A lone glycine sits midway along one helix of the target, a helix-turn-helix (HTH) domain-containing DNA-binding protein from an Acidobacteriota bacterium. With no side chain, it leaves a low spot among alanines and leucines, bordered by a tyrosine, an arginine and a glutamate. An 84-residue minibinder was modelled against this surface. Every structure and binding effect described here was computed, and none was measured.

Target sequence: MSKATSEVRLKDDTTADLRSRVRAYERGLILAALESTGGNQRRAAARLGLLATTFHEKLKRYGIRPKASADGDEADGAE

Starting binder sequence: SDADLAAMSVPAVVAALERMIRRLRRRRGAGSISDEDLYAMGLFAIEHGRRHPDSAALRRELRAYIDVLESLGRPPVAARLRAQ

Modelled complex:
């Protein structure tokens, strides 16, 4: 199977997989940057070379909220 | 993109994986992290490891991350990452 029709299948699978991979890569990069700074958004943005506002917009776009407050560098939270 | 993937140092990616493993081991923290987020982070780390094949620390932490996903209730995510 693996090799007689692989070009045709690769095109179909690659197109859908590529979109999914691009989304996943950017999401994963943002998450890794946040984790590497303990949830500090400004430091994460700086680590990626992004303006803080740009980084924040990407968080919103992906629904990534490092808002488990309990995680927070704010720590003064509503708990 | 490839440029963004190259932006983080290997130690930073290792630290991110270590922190996420600790969050997954905490019962409350594990529930707040979606399968999509866990997959995305793993996929990024796999690709980063391909660009840094000589980092034993990165390989080790990535293996630990996938193993934790499998053992702590996210086997489909672990399987997707292993297929990469």
């Amino acid at each position: 199977m693996s090799k007689a029709t692989s070009e045709v299948r690769l095109k179909d699978d690659t197109t859908a997989d590529l979109r999914s991979r691009v989304r996943a890569y950017e999401r994963g990069l943002i998450l890794a940057a946040l984790e590497s700074t303990g949830g500090n958004q400004r430091r994460a943005a700086a680590r990626l070379g992004l303006l803080a506002t740009t980084f924040h917009e990407k968080l919103k776009r992906y629904g990534i909220r490092p808002k488990a407050s309990a995680d927070g560098d704010e720590a003064d939270g509503a708990e | 993109s490839d440029a963004d993937l190259a932006a983080m140092s290997v130690p930073a990616v290792v630290a991110a994986l270590e922190r996420m493993i600790r969050r997954l081991r905490r019962r409350r923290g594990a529930g707040s992290i979606s399968d999509e987020d866990l997959y995305a982070m793993g996929l990024f780390a796999i690709e980063h490891g391909r660009r840094h094949p000589d980092s034993a620390a990165l390989r080790r932490e990535l293996r630990a991350y996938i193993d934790v996903l499998e053992s702590l209730g996210r086997p489909p995510v672990a399987a997707r990452l292993r297929a990469q």

At the start, the binder's fourth helix lay across the target's helix. Binder F44 covered the glycine, G28, along with target L29 and A32, while binder D37 formed a salt bridge with target R27. From the binder's second helix, R19 and R23 reached target E35, and M8, in a loop, rested on target L29, A32, A33 and L48. Each step changed the parent, meaning the best binder up to that point.

With D4Q, M41Y and L43I, the predicted affinity for the target fell sharply, and the parent was kept. In the fourth helix, residue 41 exchanged target E35 for L31 while staying on A32, and residue 43 added target Y25 to its contact with A24. Q4, in the first helix, grazed target L29, and binder A16 lost touch with E35. These modest rearrangements did not single out a cause.

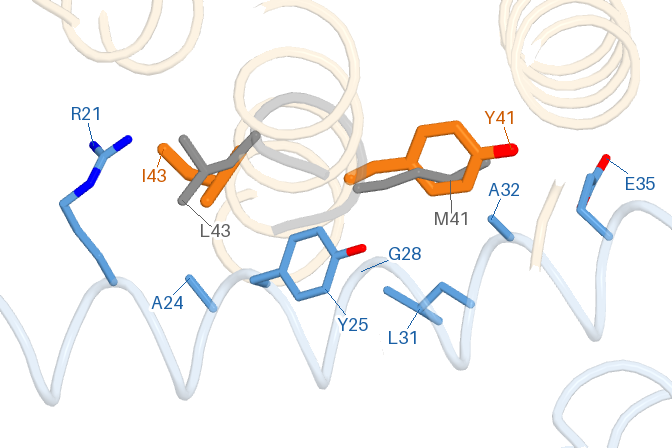
M41Y and L43I near target A24, Y25, L31, A32 and E35, with old side chains in gray, new ones in orange and target residues in blue. Only one of the repeated predictions is pictured each time, with dashes for its possible hydrogen bonds; some don't hold up in repeat predictions, and the text doesn't count them.

The variant carrying D4E, M8I, M41F and F44E showed a large predicted loss and was dropped. No reliable pose emerged. Residue 4 had made no lasting contact, but the other three had all rested on target A32. Replacing F44 with a carboxylate would put charge against a nonpolar patch, a plausible cost, although the four changes could not be separated.

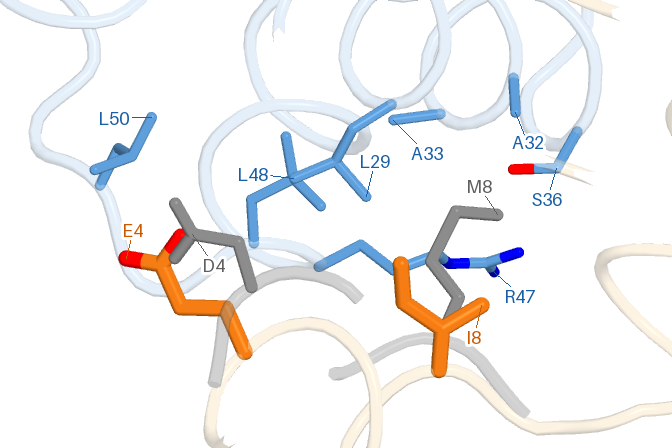
M8I and D4E, overlaid on the parent's pose, with target L29, A32, A33 and L48.

With R23S in place, modelled binding fell steeply, and the parent stood. The binder's arginine had lain against target E35 and formed a salt bridge with it; the serine variant could not be placed with confidence. Serine is short and uncharged, so this single change suggested that the interface depended on a long, positive side chain here.

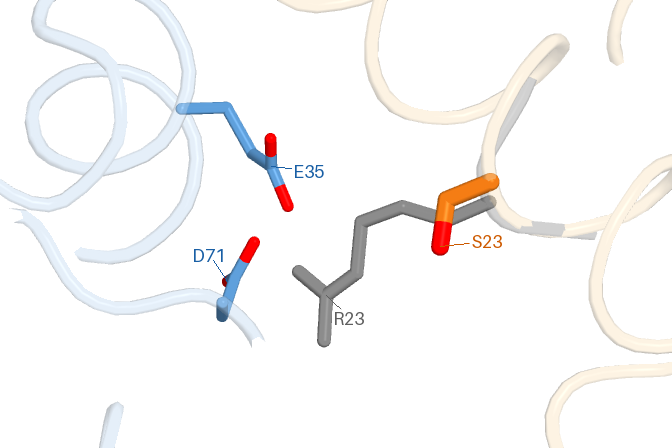
R23S, overlaid on the parent's pose, with target E35 and D71.

A15R was classed as affinity-enhancing in the prediction and became the parent. The alanine, in the second helix, had no persistent partner, and the arginine only brushed target S36. Extra positive charge may have suited the target's acidic tail, but so light a contact did not explain the gain.

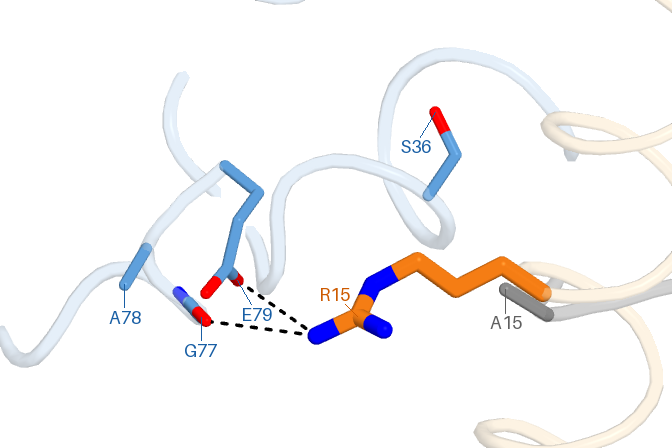
A15R with target S36, G77, A78 and E79.

What happened with R15A, D37N and H48L was that predicted binding went down, so none was retained. Binder residues 15 and 48 lost their light contacts with target S36 and Y25, respectively. N37 traded the salt bridge with target R27 for hydrogen bonds to R27 and the backbone of Y62, while binder M20 and M41 picked up target L31. Undoing the previous gain probably contributed.

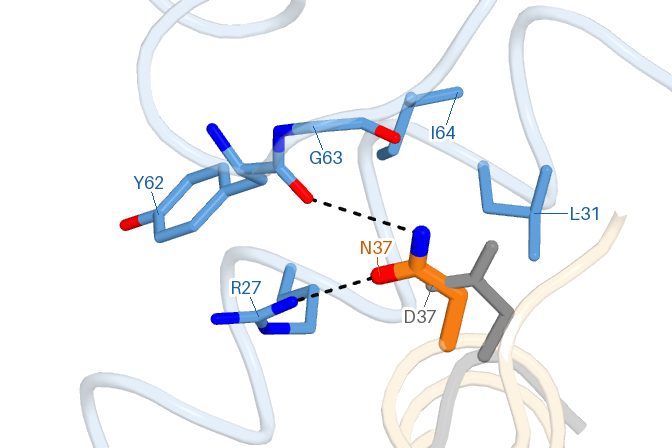
D37N with target R27, L31 and Y62.

Per the model, R15A, D37N, M41F and E47R together probably left recognition of the target intact, and the parent remained. A15 again lost target S36, and N37 made the same hydrogen bonds, this time staying on target L31. F41 lay on target L31 and A32, as the tyrosine had, so an aromatic ring was tolerable in this setting. R47, in the binder's fourth helix, kept contact with target Y25 but approached the like charge of target R21. Gains and costs may have cancelled.

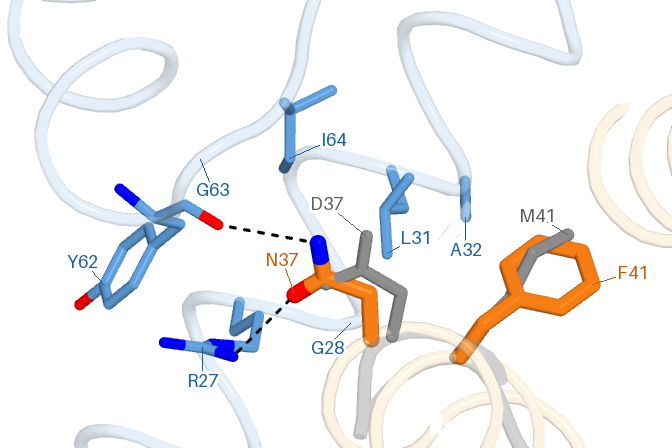
D37N and M41F with target R27, L31, A32 and Y62.

With G29A, the computed affinity stayed about where it was, and the change was not adopted. Alanine generally favors a helix more than glycine does, but neither residue at this position in the binder's third helix made steady contact with the target.

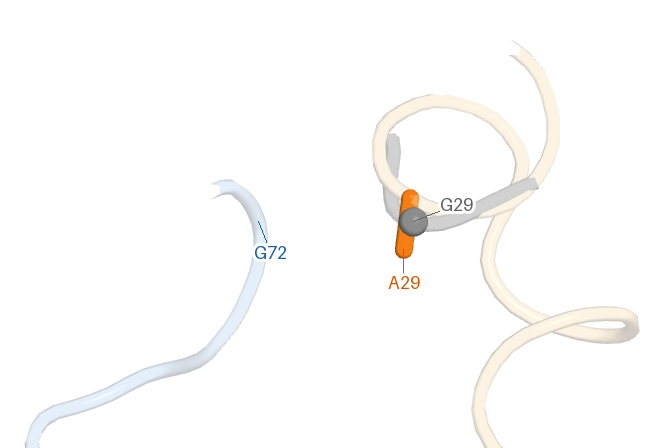
G29A with target G72.

The combination A16S, A40M, M41K and L43E gave a large predicted loss, leaving the parent in place. No trustworthy pose was found. Binder A16 had fitted against target A32, E35 and S36, A40 against R27, M41 against A32 and E35, and L43 against A24. Adding bulk and polarity at these close contacts probably disrupted the fit, though no one change could be blamed.

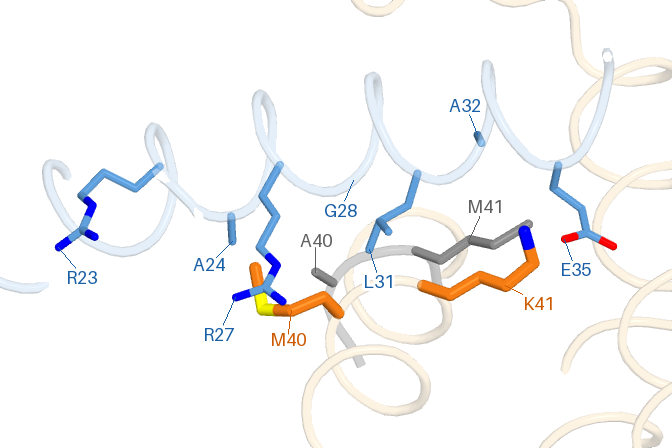
A40M and M41K with target A24, R27, L31, A32 and E35.

With L5I, R15N and E36P in place, predicted binding fell, and the variant was set aside. Residue 5, in the first helix, moved from the edge of target L29 onto L50. N15 and P36 kept their predecessors' faint contacts with target S36 and R27, and binder R23 came near the like charge of target K67. That repulsion, the loss of R15 or a proline in the fourth helix could each have mattered.

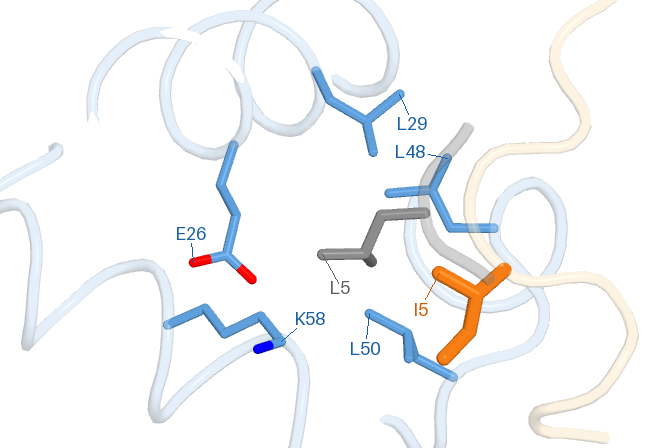
L5I with target L29, L48 and L50.

The set L5S, M8L, G29A and M41L was predicted to enhance affinity, and all four were carried forward. L8 stayed on target L29, A32 and A33 and touched target R47 in place of L48. L41 remained on A32 and released E35. S5 gave up a faint contact with L29, and A29 still had no partner. Elsewhere, binder R19 reached target G38, and binder R50 no longer lay near the like-charged target R21. Leucine, less flexible than methionine, may have suited the nonpolar patch, but neither leucine was tested alone.

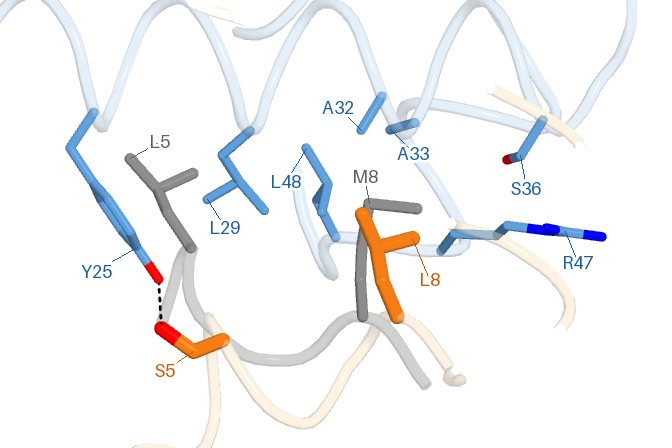
M8L and L5S with target L29, A32, A33, R47 and L48.

When G31R, D37N and L38A were introduced, modelled binding went up, and this variant became the parent. Binder residues 31 and 38, in the third and fourth helices, had no steady target contacts before or after. N37 stayed on target L31 and replaced the salt bridge with hydrogen bonds to R27 and the Y62 backbone. The pose shifted, and binder R19 gained a salt bridge with target E35 and hydrogen bonds to the backbones of G38 and S69. This network may have supplied the gain; D37N had appeared before without improvement and could not take sole credit.

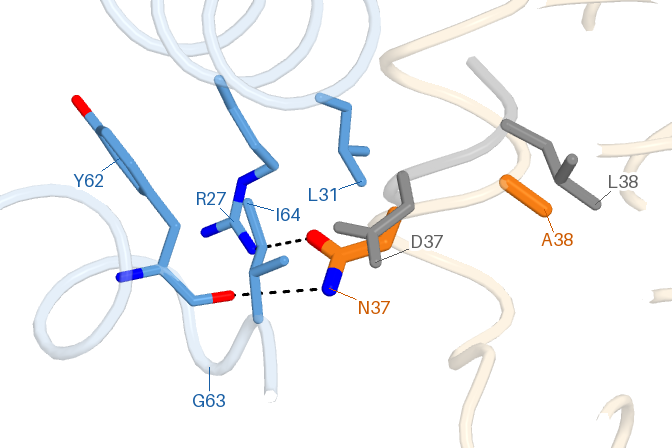
D37N and L38A with target R27, L31 and Y62.

Per the model, A40E probably impaired recognition severely, and it was discarded. The alanine had rested on target R27; the glutamate formed a salt bridge with it and also touched A24. Yet binder R19 lost its links to target E35, G38 and S69. The larger side chain apparently disturbed the close fit of the helices, costing more than its ion pair returned.

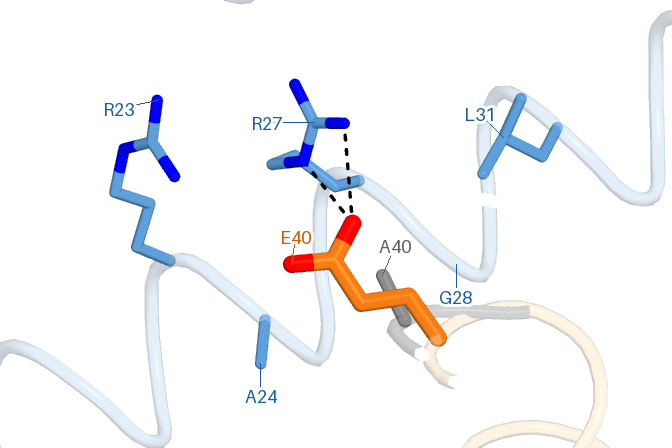
A40E with target A24, R27, G28 and L31.

With R15F, R23H, L43F and F44M, the predicted affinity dropped far below that of the parent, which was kept. The pose became uncertain. Binder R15 and L43 had only skimmed target S36 and A24, whereas R23 had paired with E35 and F44 had covered Y25, G28, L29 and A32. Histidine is shorter than arginine and mostly neutral, so the result was consistent with R23S, without isolating that position.

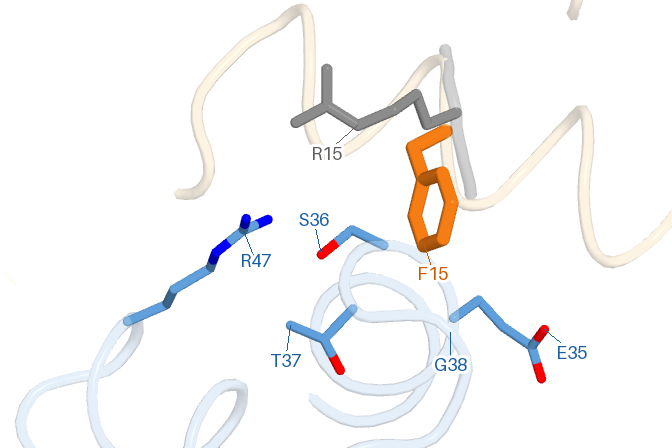
R15F, overlaid on the parent's pose, with target E35, S36 and R47.

The variant with A12Q, R15D, N37E and E47Q registered a large predicted loss and went no further. Binder residues 12, 15 and 47 kept their marginal contacts, with target S36 and R47, S36, and Y25, respectively. E37 stayed on target L31 but lost the hydrogen bonds to R27 and Y62, forming no salt bridge in return. The pose moved and the binder's R19 network came apart. Glutamate cannot donate a hydrogen bond as asparagine does, which may have been part of the cost.

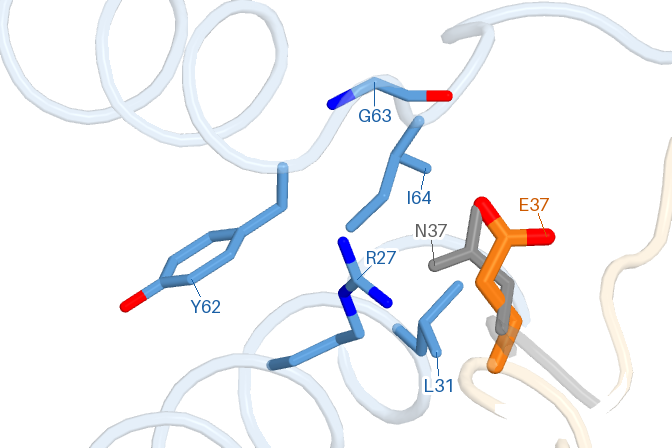
N37E with target R27, L31 and Y62.

With E47K in place, computed binding stayed level, and the parent was unchanged. The lysine lay more fully on target Y25 than the glutamate had, while binder R19 lost its hydrogen bond to the backbone of target S69 and R23 slipped off that serine. This edge position seemed to accept either charge.

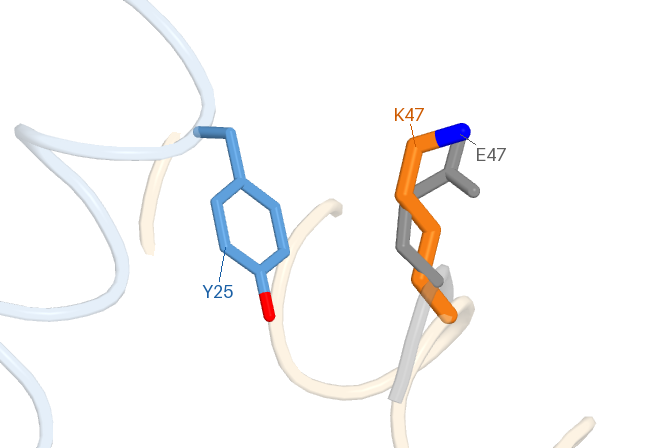
E47K with target Y25.

L8F, R19M and N37W together were classed as strongly affinity-reducing in the prediction and were rejected. The model found no dependable pose. Methionine could not reproduce binder R19's polar links to target E35, G38 and S69. Large rings also replaced L8, on the patch around target A32, and N37, between target R27 and Y62. Lost bonds and crowding were both plausible causes.

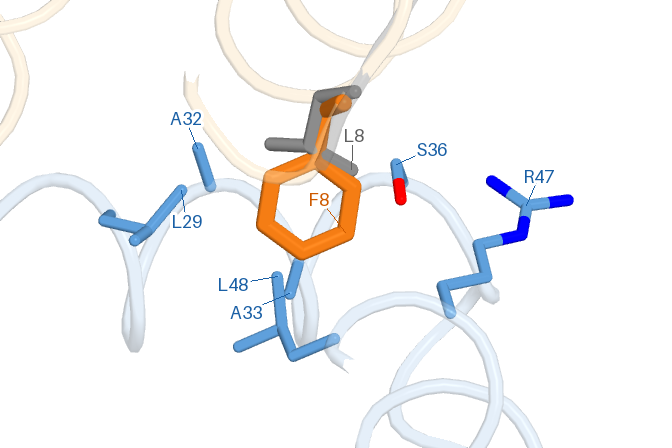
L8F, overlaid on the parent's pose, with target L29, A32, A33 and R47.

What followed L8M, M20Q and R51S was a decline in predicted binding, so the parent held. M8 lost target L29, Q20 in the second helix kept only a trace of the contact with E35, and S51 in the fourth lost the arginine's hydrogen bond to Y25. Binder contacts with target S69 and Y62 also thinned. The cost may have been spread among these losses.

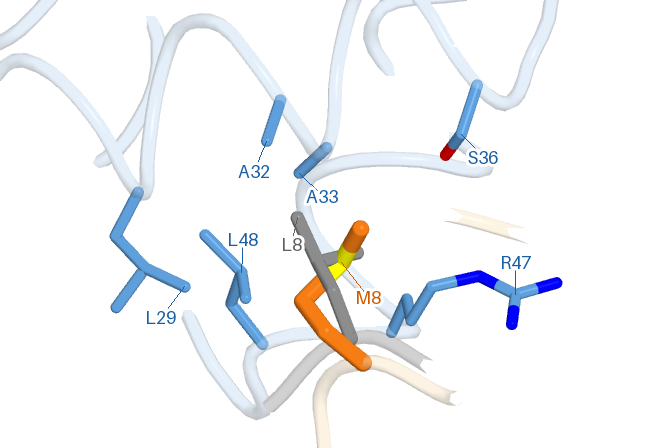
L8M with target L29, A32, A33 and R47.

Per the model, L8V, R23K and F44L probably impaired recognition, and they were not kept. The shorter V8 touched only target L29. L44 still covered target Y25, G28 and L29 but, like V8, no longer reached A32. K23 preserved the salt bridge with E35 while losing S69. Binder R19 exchanged the backbones of target G38 and S69 for that of E35, and binder A16 left S36. Poorer coverage of A32 was one likely contributor.

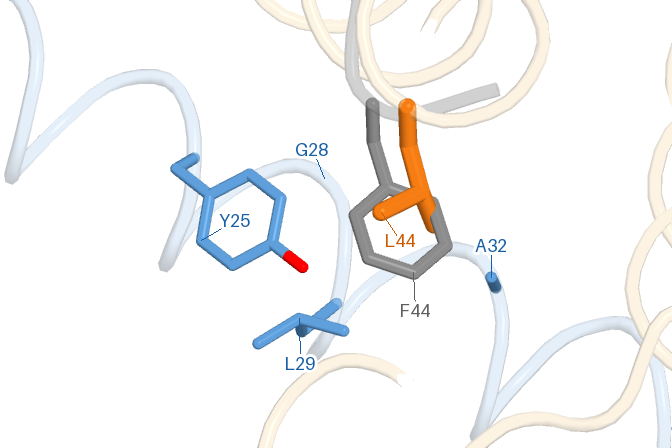
F44L with target Y25, G28, L29 and A32.

The best design carried L5S, M8L, A15R, G29A, G31R, D37N, L38A and M41L. It had a confidently modelled interface and was predicted to bind far better than the starting binder.

Final binder sequence: SDADSAALSVPAVVRALERMIRRLRRRRAARSISDENAYALGLFAIEHGRRHPDSAALRRELRAYIDVLESLGRPPVAARLRAQ

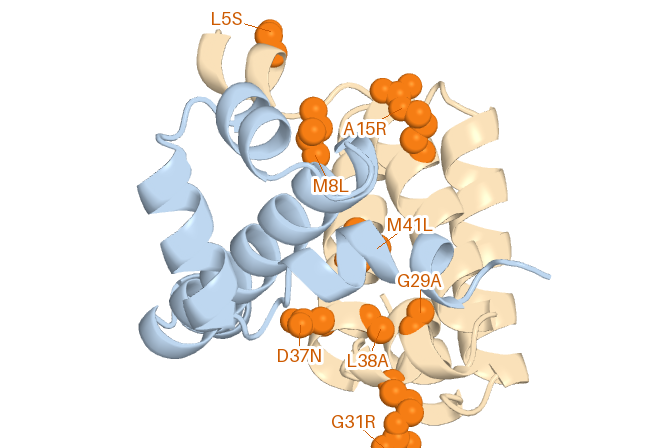
The final complex, with the target in pale blue, the binder in pale orange and side chains that differ from the start as orange spheres.

The predictions favored a nonpolar center with polar anchors on either side. Binder F44, L8 and L41 covered the low surface around target G28, L29 and A32, with small alanines at binder positions 16 and 40 where the helices came close. On one side, target E35 called for long, positive side chains, supplied by binder R19 and R23, with R19 also bonding to target G38 and S69. On the other, binder N37 hydrogen-bonded to target R27 and the Y62 backbone, and R51 to target Y25. Arginine was preferred to alanine at binder position 15, while positions 29 and 47 were permissive.

The clearest things to avoid, by these predictions, were a short, neutral residue at binder position 23 and a glutamate at 40, even one that formed a salt bridge. Charged or smaller replacements for F44, and the removal of R19, also appeared only in poorer designs, though always alongside other changes.